A methionine, flanked along its strand by valine and leucine and set among acidic side chains, marked the site on bacterial aspartate dehydrogenase against which an antibody Fv was designed. All structures and binding changes described here were computed, and none was measured.

Target: MKFVEKISQKFSKHEKQYDSNCEEPVIRCSICTGEQVAGFLNLSTGKFEEVMLIRTSQDLENFQSEYGITGTIKKIY

Starting Fv: VH: QVQLQQSGPELVKPGASVKMSCKASGYTITRYYIGWVKQRTGQGLEWIGEIDPFFGQPYYNEKFKDKATLTADKSSNTAYMQLSSLTSEDSAVYFCARRRRPGPYDLDYWGQGTTVTVSS VL: DIELTQSPASLSASVGETVTITCRASGNINGLLAWYQQKQGKSPQLLVYKASNLADGVPSRFSGSGSGTQYSLKINSLQPEDFGSYYCQHSLSQDGLTFGGGTKLEIK

Numbering is sequential along each chain. H: and L: mark the antibody's heavy and light chains, and target residues carry no prefix. Initially, H:F55 lay against M52, N62 and E66, H:Y33 met L53, and H:E50 formed a salt bridge with R55. Each step was made on, and compared with, the best design so far, called the reference.

Predicted affinity following H:D52→F turned out higher. The aspartate had no steady partner, whereas the phenylalanine rested on M52, plausibly because aromatic rings pair well with methionine's polarizable sulfur. Elsewhere, H:R31 gained a hydrogen bond to Y67, and H:R101 and H:Y105 made new contacts with E50. This variant became the reference.

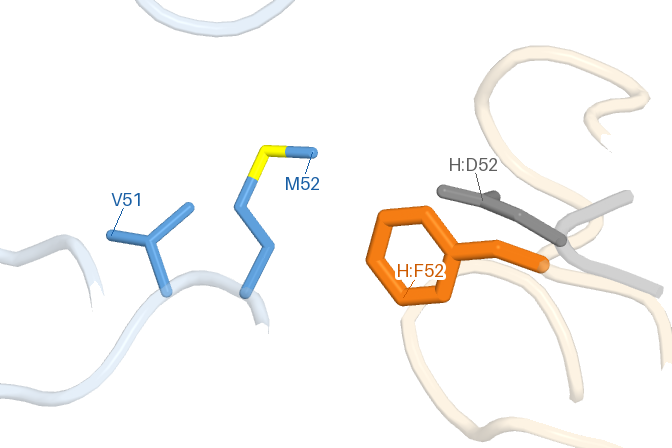
H:D52→F beside V51 and M52, with the old side chain gray, the new one orange and target residues blue. The close-ups each come from a single predicted structure, whose polar contacts are dashed; the discussion ignores those that don't recur across predictions.

The computed outcome for L:L92→I, against the reference, was a wash. Leucine had touched E35, and its isomer touched T33 instead, apparently trading one contact for another of similar worth. Leucine stayed.

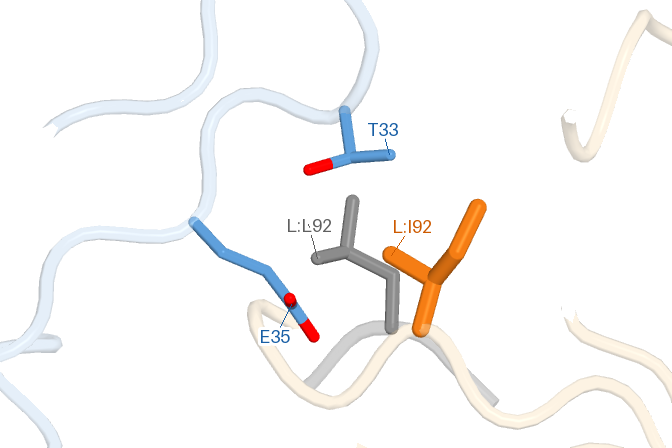
L:L92→I beside T33 and E35.

The next step combined H:E50→P, H:P102→K, L:N30→F and L:L92→S, and the predicted verdict was a large loss. No reliable pose emerged. Proline could not preserve the salt bridge to R55, and serine offered E35 less packing surface than leucine, but no single substitution could be blamed.

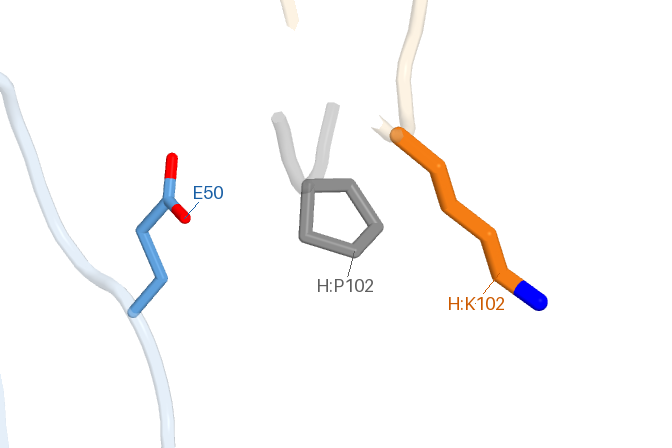
H:P102→K near E50, with the variant laid onto the earlier design's pose.

Modelled affinity after H:R101→Y came out lower. Both residues hydrogen-bonded to the backbone of E50, so the contacts did not explain the decline. Arginine's positive charge may have suited the neighborhood of E49 and E50 better than a neutral ring.

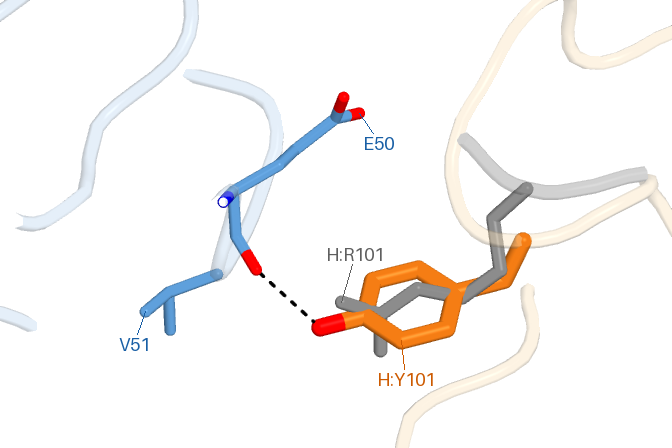
H:R101→Y beside E50 and V51.

For H:Y33→L, the predicted outcome relative to the reference was a large loss. Tyrosine had both lain against L53 and hydrogen-bonded to its backbone, while the leucine variant could not be placed with confidence. A shorter, purely nonpolar side chain presumably could not do both jobs.

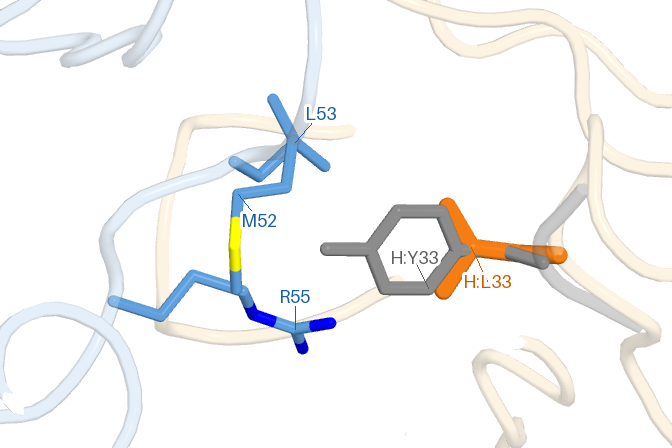
H:Y33→L near M52, L53 and R55, with the variant overlaid on the earlier design's pose.

When H:F55→L was assessed, the computed verdict was a loss. Leucine still met M52, N62 and E66, and neighboring H:F54 even gained contacts with K16 and Y67. The partners alone did not account for the result, though a flat ring may have covered this patch more closely.

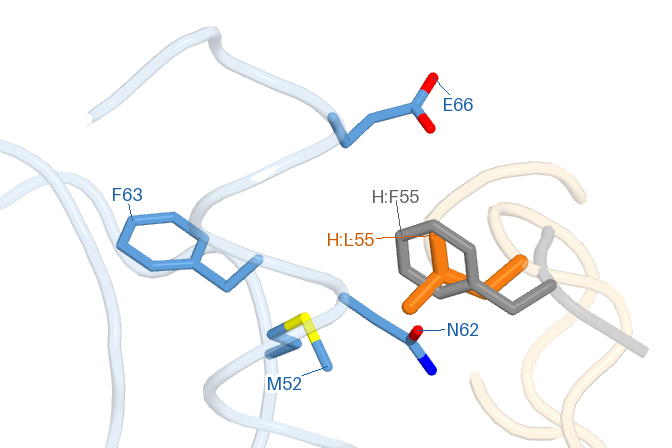
H:F55→L among M52, N62, F63 and E66.

Expected affinity following H:Y33→Q proved far lower, and the model settled on no dependable arrangement. Glutamine can form hydrogen bonds but lacks the ring that had rested on L53. Together with the leucine result, this suggested that neither polarity nor hydrophobicity sufficed alone.

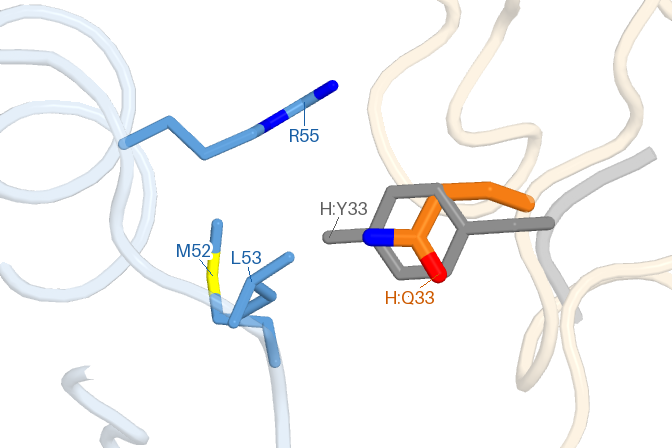
H:Y33→Q near M52, L53 and R55.

The modelled outcome for H:F55→W, H:R101→I, L:L92→I and L:S93→V together was a large loss against the reference. The original residues had reached the M52 patch, the E50 backbone, E35 and the R55 backbone, respectively. Their replacements could not be located reliably, and this step could not separate their effects.

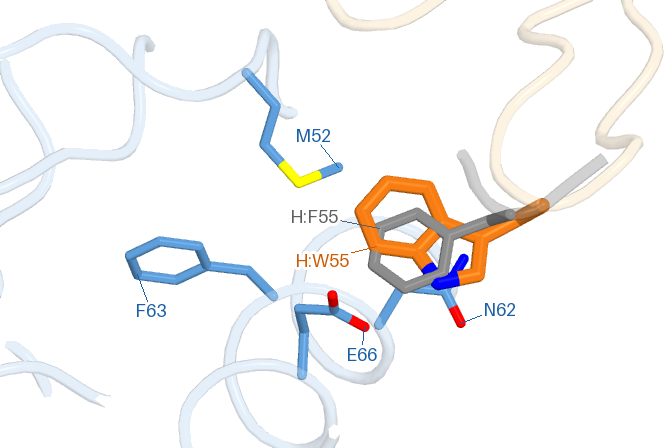
H:F55→W near M52, N62, F63 and E66.

H:F54→W, H:Y105→N, L:N30→R and L:L32→I were assessed together, and the predicted verdict was a large loss. H:Y105 had spanned E35, E50 and L53 and hydrogen-bonded to E50, while the other three had touched E66, C32 and T33. Asparagine was probably too small to replace that tyrosine, although an uncertain pose and simultaneous substitutions left the cause open.

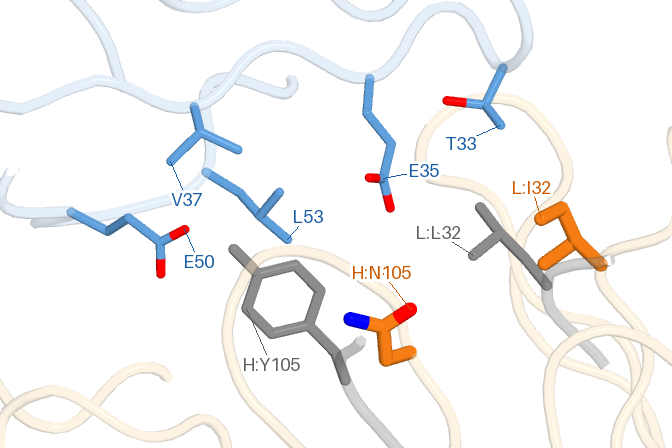
H:Y105→N and L:L32→I near T33, E35, V37, E50 and L53.

Computed affinity following H:F55→W alone turned out far lower. Phenylalanine's fit against M52, N62 and E66 gave way to an unresolved pose. Since leucine had also fallen short, the patch seemed to select for shape, with the larger indole perhaps too bulky.

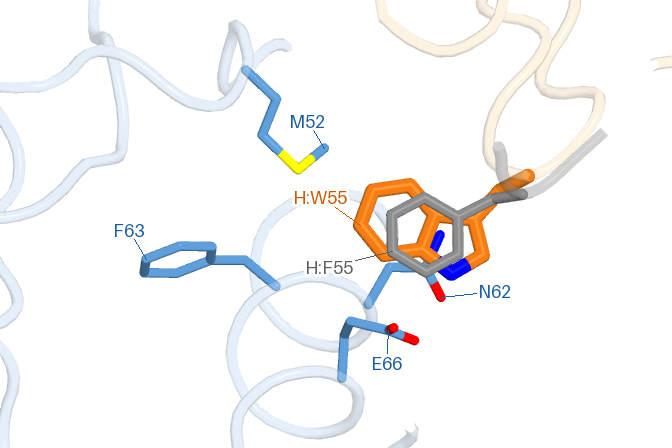
H:F55→W beside M52, N62, F63 and E66.

Against the reference, the predicted outcome for H:F55→V, H:P102→V, H:Y105→I and L:N30→Y was a loss, with no trustworthy geometry. H:P102 had only grazed E50, and L:N30 had engaged C32. Exchanging the two well-packed heavy-chain rings for smaller branched side chains was a plausible cost, though not an isolated one.

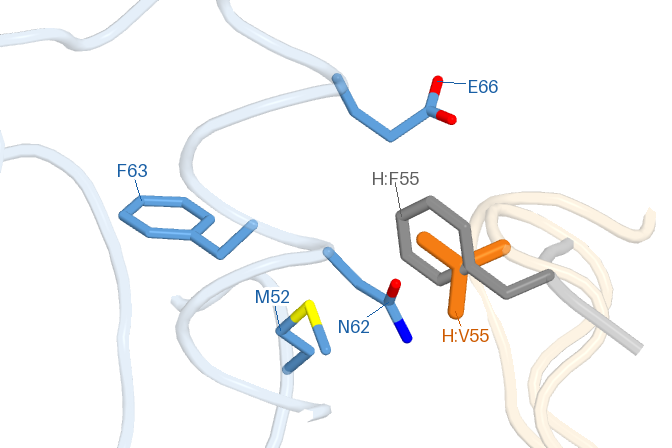
H:F55→V near M52, N62, F63 and E66.

Another step joined H:Y33→T, H:F55→Y, H:P102→R and H:Y105→V, and the computed verdict was a large loss. It removed both tyrosines that had touched L53 and added a hydroxyl to the ring facing M52. Without a credible pose, any pairing of the new arginine with E50 remained conjecture.

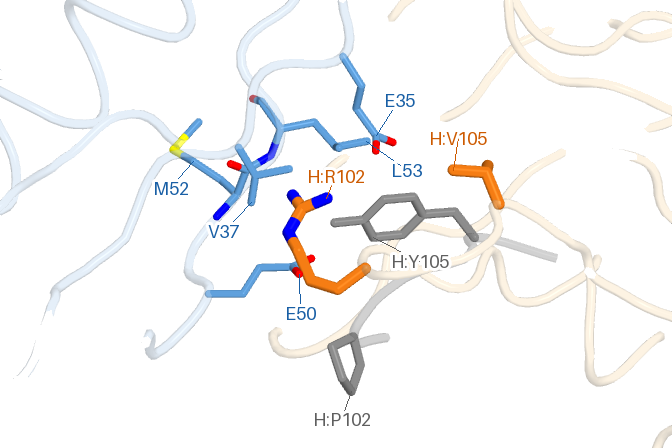
H:P102→R and H:Y105→V near E35, V37, E50, M52 and L53, superimposed on the earlier design's pose.

Predicted affinity after L:N30→Y alone came out higher. Tyrosine kept asparagine's packing on C32 and its hydrogen bond to that residue's backbone, and also reached T33, which L:L32 ceased to touch. The broader ring probably covered this loop better, a benefit hidden in the earlier combination. The variant became the reference.

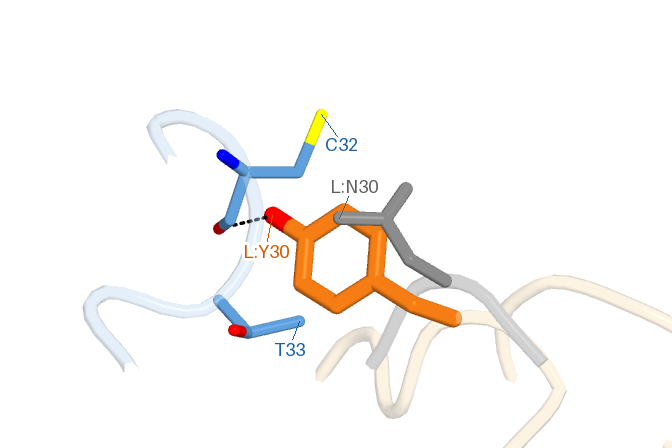
L:N30→Y beside C32 and T33.

The modelled outcome for H:F52→L, compared with this new reference, was a loss. Leucine only brushed M52, where phenylalanine had packed against it, suggesting that the ring's reach mattered. A hydrogen bond gained between the L:S93 backbone and R55 did not compensate.

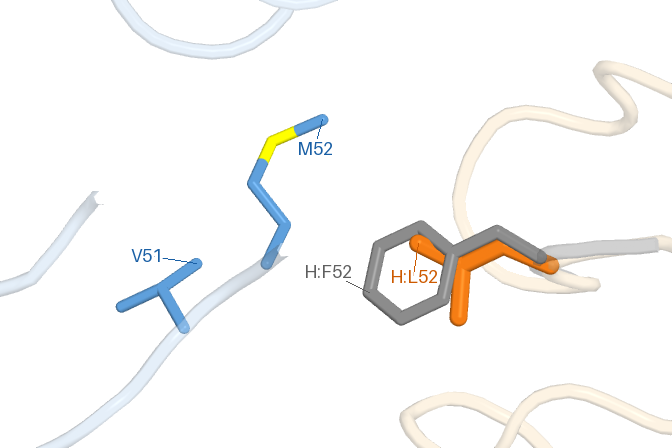
H:F52→L beside V51 and M52.

On H:F52→I, the predicted verdict was a large loss. No convincing pose remained to show any contact with M52. Isoleucine branches close to the backbone, so it may have added crowding to the shortfall in reach seen with leucine.

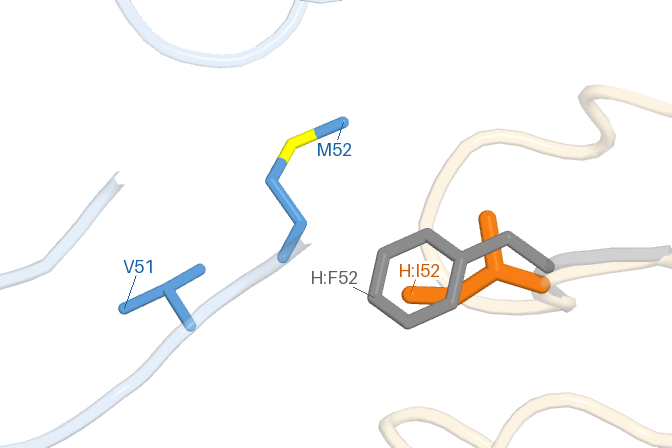
H:F52→I near V51 and M52.

Computed affinity following L:S93→V turned out higher. Serine had hydrogen-bonded to E35 and touched both E35 and L53, and valine gave up the bond while keeping both neighbors. Its methyl groups likely suited L53 and the hydrocarbon stem of E35, outweighing a bond that water could also supply. The substitution was carried forward.

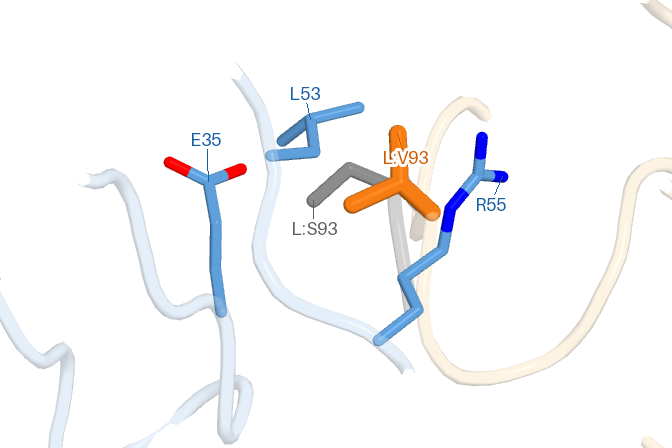
L:S93→V beside E35, L53 and R55.

The predicted outcome for H:F54→R, H:D108→A, L:S91→L and L:Q94→L was a gain over the reference, and all four were kept. H:R54 retained the packing on E66 and added a salt bridge to it. L:L94 stayed against E35 but lost glutamine's packing on G34 and hydrogen bonds to the G34 and I54 backbones. L:L91 just reached E35, where serine had no steady contact, and neither H:D108 nor H:A108 engaged the target steadily.

The pose also shifted. H:R101 exchanged its hydrogen bond to the E50 backbone for a salt bridge with that residue, H:P102 settled against E50 and V51, and H:Y105 left E35 and L53. A more positive binder plausibly suited this acidic site, but no substitution could be credited individually.

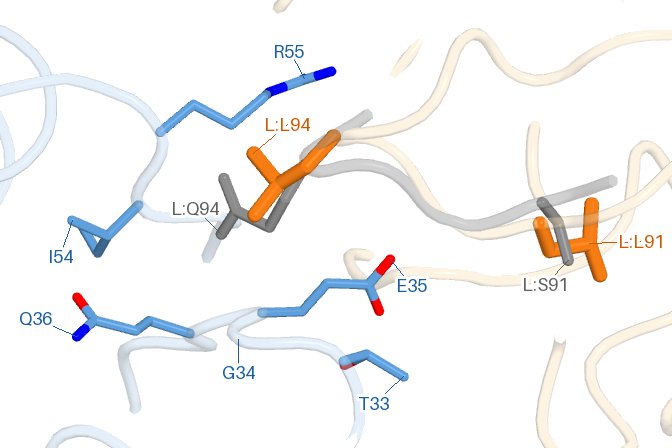
L:Q94→L and L:S91→L near T33, G34, E35, Q36, I54 and R55.

That variant was the best overall, with a confidently modelled interface and far better predicted binding than the start. It carried H:D52→F, H:F54→R, H:D108→A, L:N30→Y, L:S91→L, L:S93→V and L:Q94→L.

Final Fv: VH: QVQLQQSGPELVKPGASVKMSCKASGYTITRYYIGWVKQRTGQGLEWIGEIFPRFGQPYYNEKFKDKATLTADKSSNTAYMQLSSLTSEDSAVYFCARRRRPGPYDLAYWGQGTTVTVSS VL: DIELTQSPASLSASVGETVTITCRASGNIYGLLAWYQQKQGKSPQLLVYKASNLADGVPSRFSGSGSGTQYSLKINSLQPEDFGSYYCQHLLVLDGLTFGGGTKLEIK

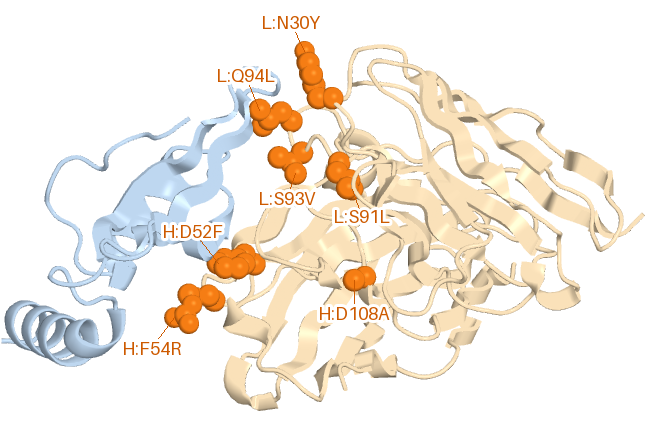
The whole final complex, with the target pale blue, the binder pale orange and side chains that differ from the start as orange spheres.

For this target, the predictions favored an aromatic core over the M52 and L53 strand: phenylalanines at H:52 and H:55 against the methionine, and tyrosine at H:33 to combine packing with a bond to the L53 backbone. In the light chain, they favored tyrosine at L:30 over C32 and T33, and a small nonpolar valine at L:93 against E35 and L53.

Around that core, the best model matched charges, pairing H:R31 with E49, H:R54 with E66, H:R101 with E50, and H:E50 with R55, while H:Y59 and H:Y105 hydrogen-bonded to D59 and E50. Of these positions, only H:101 was tested alone, and there arginine was preferred to tyrosine. The predictions disfavored replacing the core rings with aliphatic or smaller polar side chains, and enlarging H:55 to tryptophan.